The starting design was a 75-residue minibinder that laid two helices against an MGMT family protein from Gemmatimonas sp.

Target: MTAKRQRATRTIEPRIVVLTESKGNAYPPGRMLIASPDTIAAIVQQIPRGRVLRLGDLRATLAVTHGATYTCPMTTGIFLRMLAEDVDRAGTGDDMPWWRVVRDDGALLDRLPGGTAAQQRRLERDGVVVPTAKRLRVAAVADLSWRPDDARPSASVTNGLPTAP

Starting design: MSRRPSSSERAAFARYLARFTAYLLEELREFASSPSDEGDDDEESAGEFFREFFDLFLEIVRTYAEEYLAFLSRR

This is the structural model for those sequences.
Amino acid sequence: MTAKRQRATRTIEPRIVVLTESKGNAYPPGRMLIASPDTIAAIVQQIPRGRVLRLGDLRATLAVTHGATYTCPMTTGIFLRMLAEDVDRAGTGDDMPWWRVVRDDGALLDRLPGGTAAQQRRLERDGVVVPTAKRLRVAAVADLSWRPDDARPSASVTNGLPTAP
Amino acid sequence: MSRRPSSSERAAFARYLARFTAYLLEELREFASSPSDEGDDDEESAGEFFREFFDLFLEIVRTYAEEYLAFLSRR
Repeated sequence: MTAKRQRATRTIEPRIVVLTESKGNAYPPGRMLIASPDTIAAIVQQIPRGRVLRLGDLRATLAVTHGATYTCPMTTGIFLRMLAEDVDRAGTGDDMPWWRVVRDDGALLDRLPGGTAAQQRRLERDGVVVPTAKRLRVAAVADLSWRPDDARPSASVTNGLPTAP
Repeated sequence: MSRRPSSSERAAFARYLARFTAYLLEELREFASSPSDEGDDDEESAGEFFREFFDLFLEIVRTYAEEYLAFLSRR
């Protein structure tokens, strides 16, 4: 029964924008992916309870998966925010655990629904400690960071998975 | 797969595009109001980013609006 939510986002597809020259330091030449809400949600849905995903790792995974040089940081943040708002409004947060995405240094994302206080509460329900401080952050974020195996084939291939489950 | 969006699907897409565009404008405004007051790189780089990204911003909005209009014309 979870398919009802994808009506509006179904028409938004990932796009590659080819930059032949720099558009500033954050936007070097290359094949820049503008990811779609569905591609972002597909990764975020996989983040295990008790772990977090850094925005840089999300963007890197999207880029590798789509043959891009990198993923646009601005539109990634905007679509994540919109996904989180839609999930929060629908009351179906467990379907897409948007609160498990953090900045690369572990800082919480103030644009997500309810601000950093709400994200802190959800992370603490997962068992992730966010110490009270002026700037809320998952301490030692490297220890808790999760990545999809980059759709990474090396260990999986060695484990011989063409056949099982 | 090849079906035409209903009136309510068209309206939902238009609202989604409007939200995306509003948030994109927020990002551009915040970037313009705060870059490099910190002595980071330099304001030249921030100003160049704002100007250059505005062209990219328009391309993104136009692309999604054109996809929506193509849907309206019954593809």

On the binder's first helix, Tyr16, Phe20, Tyr23 and Leu24 covered a hydrophobic target patch around Met74, Ile78 and Met82, flanked by salt bridges. The second helix reached the target's strands and loops. Each round replaced binder residues in the parent sequence, the best design so far. All structures and changes in binding came from computation, not experiment.

## Round 1

Phe13Met with Asp41Asn left predicted affinity about the same. Phe13 had touched target Ile12, and the flexible methionine also reached Ala8 and Thr11, without evident benefit. Loop position 41 made no steady contact either way. The parent sequence was retained.

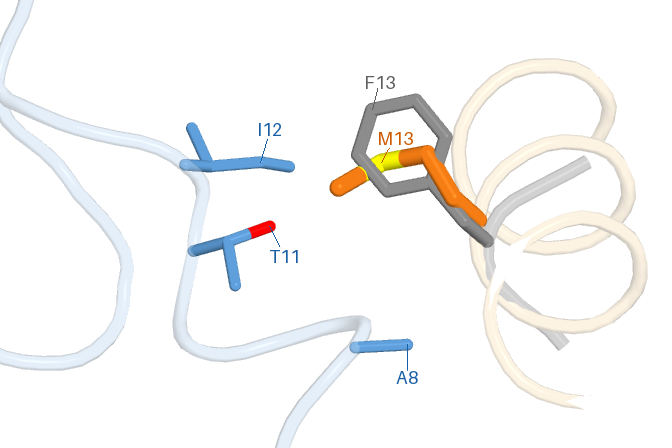
Phe13Met beside target Ala8, Thr11 and Ile12, with the old side chain gray, the new one orange and target residues blue. In every panel, a dashed line is a polar contact in that particular model; the text follows the consensus of the predictions, so the two can differ.

## Round 2

Tyr64Trp and Glu67Val performed on a par with the parent sequence in silico and were not kept. The larger tryptophan still touched target Ile12 and added Phe79, while valine traded a salt bridge with target Arg15 for packing against it. Gain and loss may have cancelled.

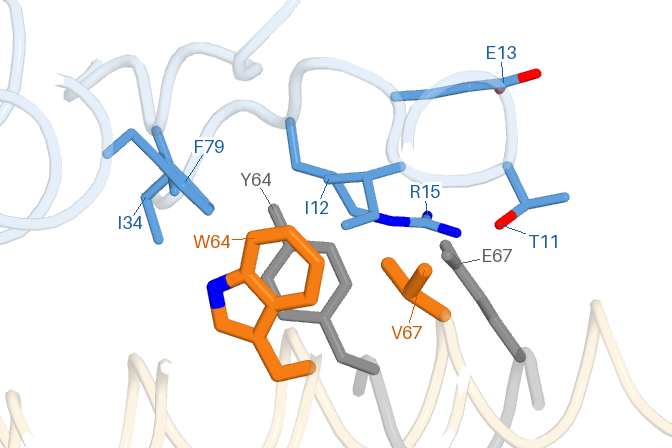
Tyr64Trp and Glu67Val near target Ile12, Arg15 and Phe79.

## Round 3

Tyr16Trp with Glu26Asp was expected to reduce affinity. Tryptophan held on to target Ile12 and Met82 but lost Pro37, perhaps fitting less well through its bulk. Asp26 preserved the salt bridge to target Arg81 and gained a backbone hydrogen bond to Arg111, whose bridge to binder Glu27 disappeared.

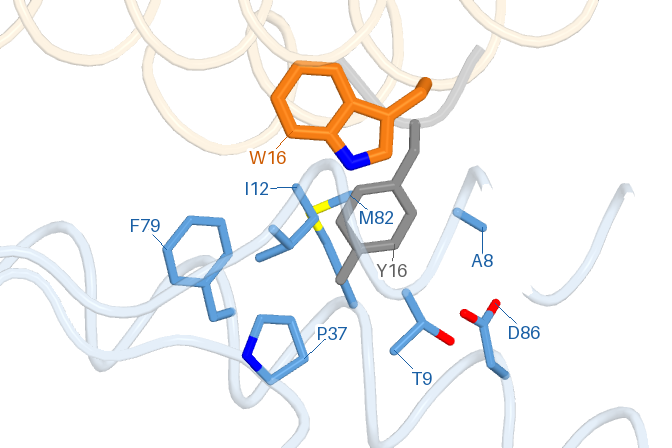
Tyr16Trp among target Ile12, Pro37 and Met82.

## Round 4

Arg19Ala and Tyr23His made the design far less likely to bind, by the model. Arg19 had paired with target Glu85 and Asp86, and Tyr23 had lain across Ile78, Arg81 and Met82 while hydrogen-bonding to Glu85. Smaller side chains probably could not fill these roles, though the variant could not be placed reliably enough to tell.

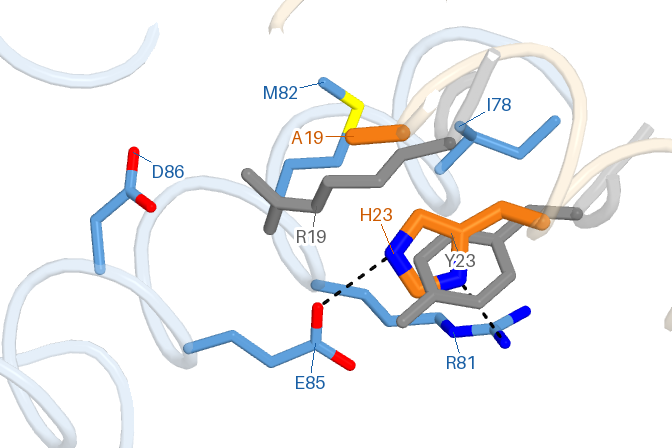
Arg19Ala and Tyr23His with target Ile78, Arg81, Met82, Glu85 and Asp86.

## Round 5

Leu56Ile with Glu67Gln outperformed the parent sequence in silico. Position 56 shifted from target Met32 to Lys23 and Tyr27. Gln67 gave up the salt bridge to target Arg15 but packed against it and hydrogen-bonded to the backbone of Glu13, an acidic neighbour that a neutral amide may suit. Binder Glu9 also gained a bridge to target Arg7. Both replacements were carried forward.

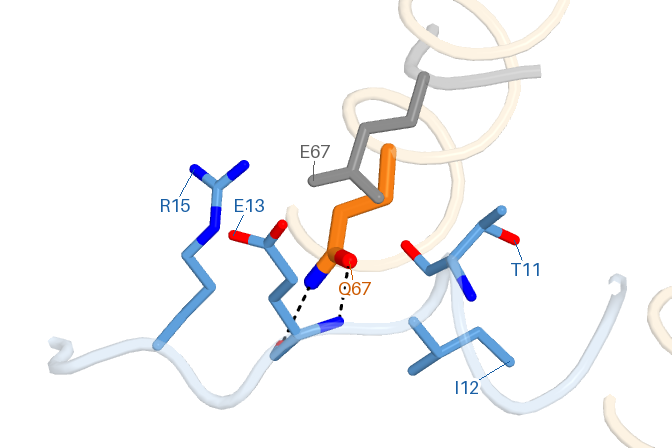
Glu67Gln beside target Glu13 and Arg15.

## Round 6

Predicted affinity fell with Arg19Gln and Glu27Asn. Gln19 still touched target Met82 but lost the hydrogen bond to its backbone and the salt bridges to Glu85 and Asp86. Asn27 stayed on target Met74 without bridging to Arg111. The missing charge pairs plausibly explained the decline.

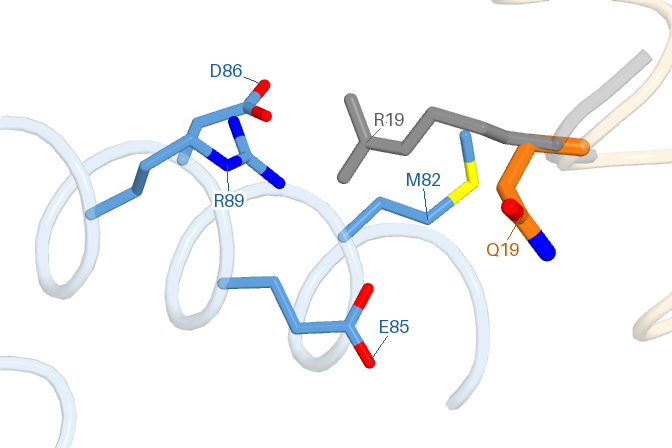
Arg19Gln near target Met82, Glu85 and Asp86.

## Round 7

The Tyr16Phe and Tyr23Leu variant underperformed in silico. Phe16 gained target Phe79 but let go of Ala8 and Thr9. Leu23 preserved much of the hydrophobic packing yet, lacking a hydroxyl, could not hydrogen-bond to target Glu85. Greasy contact alone seemed insufficient for at least one of these sites.

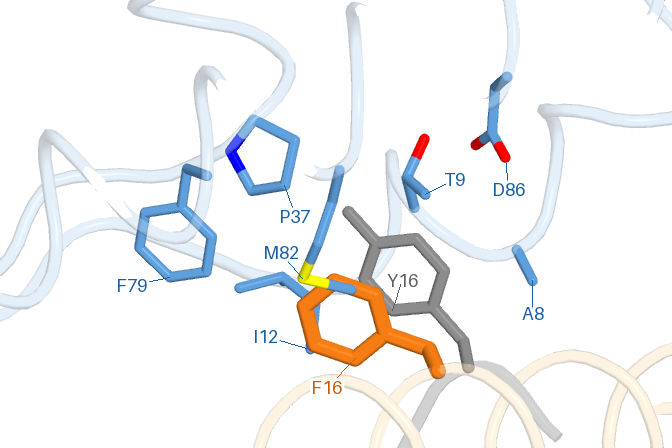
Tyr16Phe among target Ala8, Thr9, Pro37 and Phe79.

## Round 8

Leu24Pro with Glu30Trp was expected to reduce affinity sharply. Leu24 had rested on target Met74 and Ile78, and Glu30 had paired with Arg111. No dependable binding pose emerged. Proline may have disrupted the first helix, and tryptophan could not supply the lost charge.

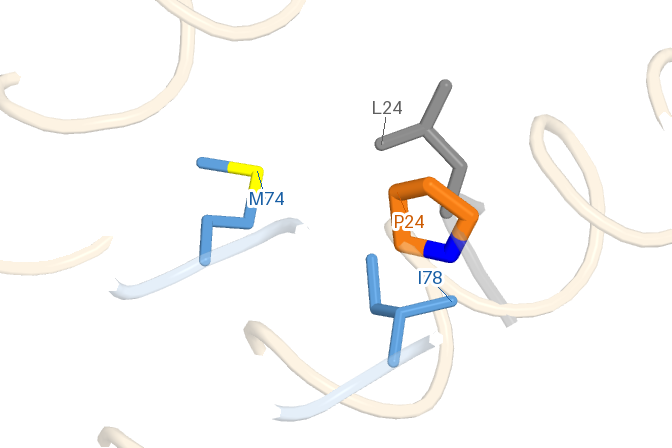
Leu24Pro next to target Met74 and Ile78.

## Round 9

With Tyr23Asp and Glu27Phe, binding became much less likely by the model. Asp23 formed a salt bridge to target Arg81, which binder Glu26 lost, but no longer reached Met82 or Glu85. Phe27 added packing on target Ile78 at the expense of the Arg111 bridge. The aromatic ring and the acid apparently could not trade places.

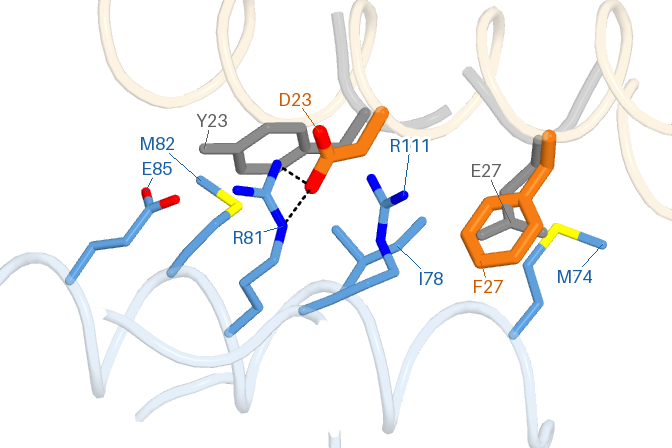
Tyr23Asp and Glu27Phe near target Ile78, Arg81, Met82 and Arg111.

## Round 10

Glu9Lys and Glu30Asp lowered predicted affinity. Glu9 had paired with target Arg7, whereas lysine, sharing arginine's positive charge, found no steady partner. The shorter Asp30 still bridged to target Arg111, so the charge reversal was the likelier cause, although it was not tested alone.

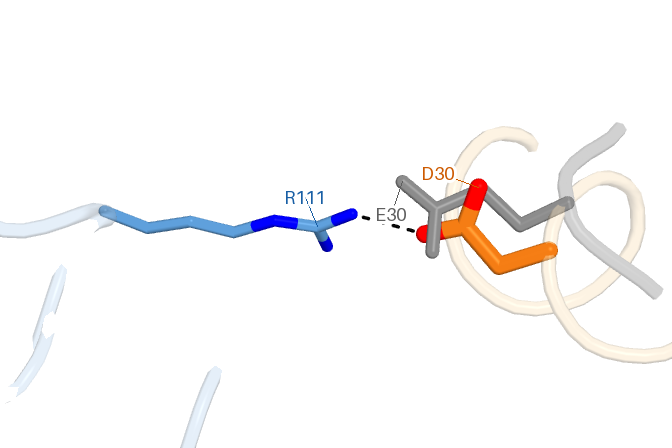
Glu30Asp beside target Arg111.

## Round 11

Asp55Gln with Gln67Arg underperformed the parent sequence in silico. Neutral Gln55 lost aspartate's salt bridge and packing with target Lys23. Arg67 made a bridge to target Glu13 but gave up the backbone hydrogen bond and the contact with Arg15. The new charge pair apparently did not offset these losses.

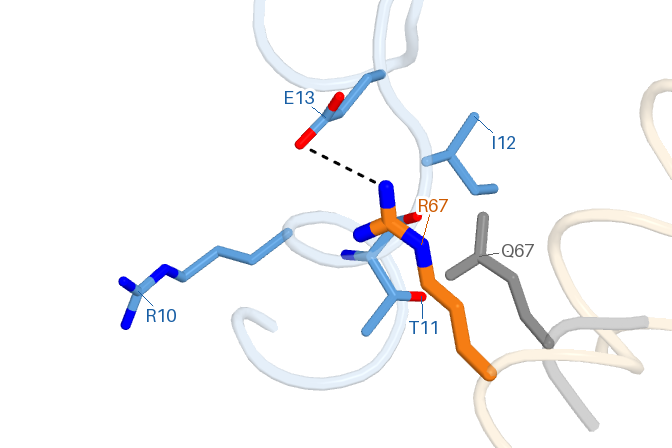
Gln67Arg near target Glu13, with the old binder laid onto the new pose.

## Round 12

By the model, Ala12Ile and Asp55Leu made binding less likely. Isoleucine packed on target Ala8, which alanine had only grazed, but Leu55 lost touch with target Lys23. Together with round 11, this suggested that position 55 benefited from a negative charge.

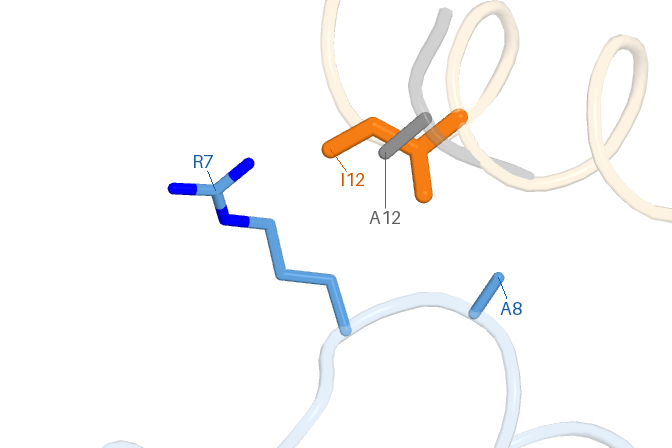
Ala12Ile beside target Arg7 and Ala8.

## Round 13

Glu9Gln with Ile60Leu was expected to reduce affinity. Gln9 lost the bridge to target Arg7 and merely brushed Gln6. Leu60, branched differently from isoleucine, stayed on target Thr75 but exchanged Met74 for Ile34. Binder Asp55 and Gln67 also lost packing, hinting at a shift of the second helix.

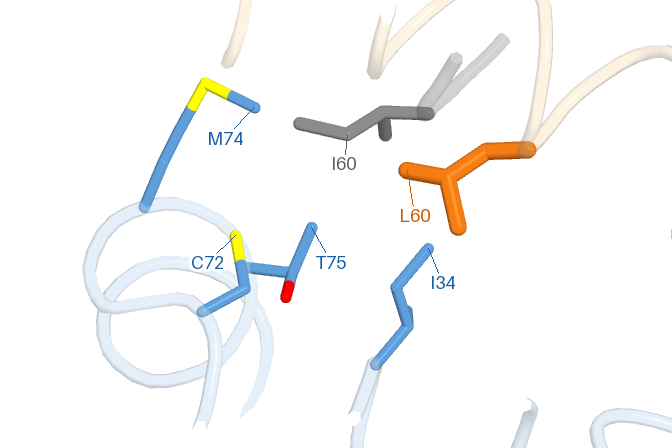
Ile60Leu among target Ile34, Met74 and Thr75.

## Round 14

Ala12Glu and Glu52Asn were expected to enhance affinity. Glu12 lightly touched the target from Arg5 to Ala8, and Asn52 packed on target Lys23 as glutamate had. The contacts did little to explain the gain, though an acid might suit the nearby arginines. This variant became the parent sequence.

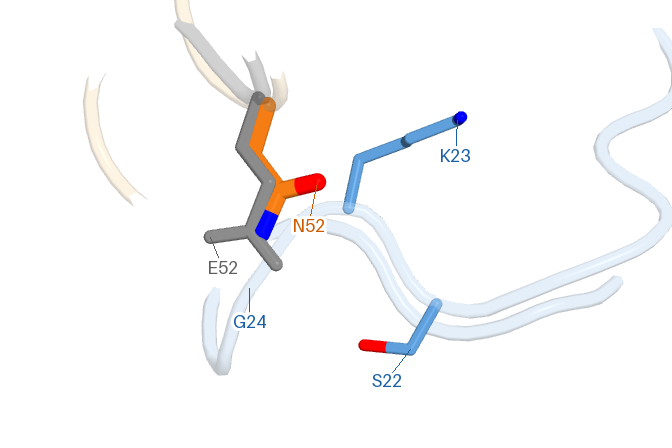
Glu52Asn beside target Ser22, Lys23 and Gly24.

## Round 15

Phe71His with Arg74Asp underperformed badly in silico. The more polar histidine still touched target Thr11, while Asp74 lost arginine's faint contact with it. Elsewhere, binder Glu9, Ile60 and Gln67 lost interactions with target Arg7, Met74 and Arg15, respectively. The local changes alone did not explain so large a drop.

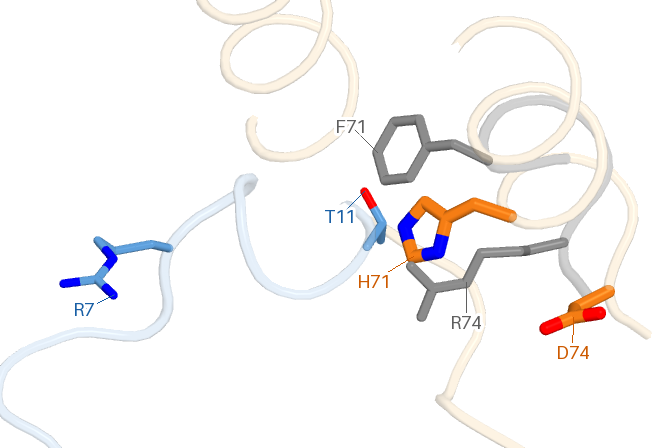
Phe71His and Arg74Asp near target Arg7 and Thr11.

## Round 16

Glu26Ile and Glu59Arg left the design about as likely to bind, by the model, and were set aside. Ile26 lost the salt bridges to target Arg81 and Arg111, while the long Arg59 extended its packing from target Val17 to Leu19. Either those bridges were dispensable or the extra packing compensated.

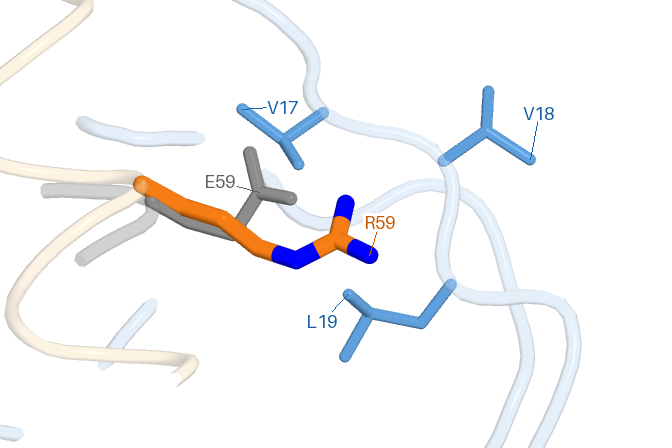
Glu59Arg beside target Val17 and Leu19.

## Round 17

Glu59Ile with Tyr64Leu outperformed the parent sequence in silico, and both were kept. Ile59 touched target Val17 as glutamate had, but offered a nonpolar match. Tyr64 had by now lost steady contact, whereas Leu64 reached target Phe79, as did binder Tyr16. Tryptophan had also reached Phe79 in round 2 without a net gain, so that contact alone may not explain the result.

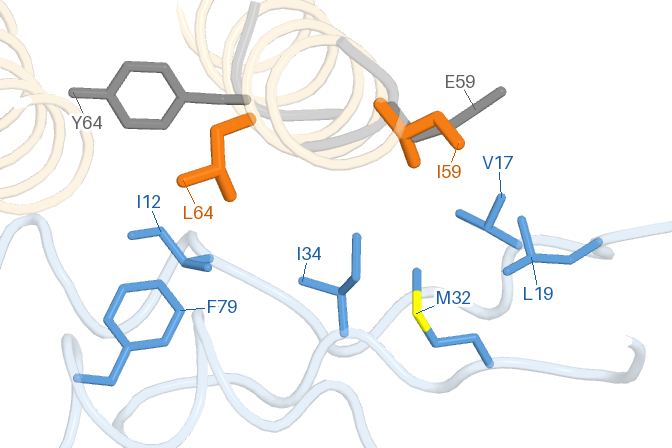
Glu59Ile and Tyr64Leu near target Val17 and Phe79.

## What the target wants from a binder

The best design carried Ala12Glu, Glu52Asn, Leu56Ile, Glu59Ile, Tyr64Leu and Glu67Gln. It far outperformed the starting design in silico, with a confidently predicted interface.

Final design: MSRRPSSSERAEFARYLARFTAYLLEELREFASSPSDEGDDDEESAGEFFRNFFDIFLIIVRTLAEQYLAFLSRR

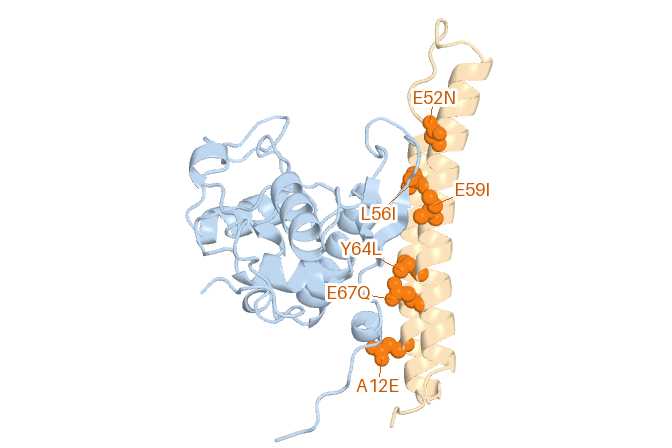
The final complex, with the target pale blue, the binder pale orange and side chains that differ from the start as orange spheres.

Because replacements came in pairs, preferences at single positions remained inferences. The predictions favored a first helix with Tyr16, Phe20, Tyr23 and Leu24 over the target's hydrophobic patch, and Tyr23 also hydrogen-bonding to target Glu85. Around this core they favored complementary charges: binder Arg19 facing target Glu85 and Asp86, and acids at binder positions 27 and 30 facing Arg111, at 55 facing Lys23, and possibly at 9 and 12 near Arg7.

On the second helix, they favored aliphatic side chains at 56, 59, 60 and 64, phenylalanine at 71, and a neutral glutamine at 67 beside target Glu13 and Arg15. They argued against shrinking Arg19 or Tyr23, putting proline in the first helix, and giving up the charge pairs at 19, 27 or 55, even for extra packing.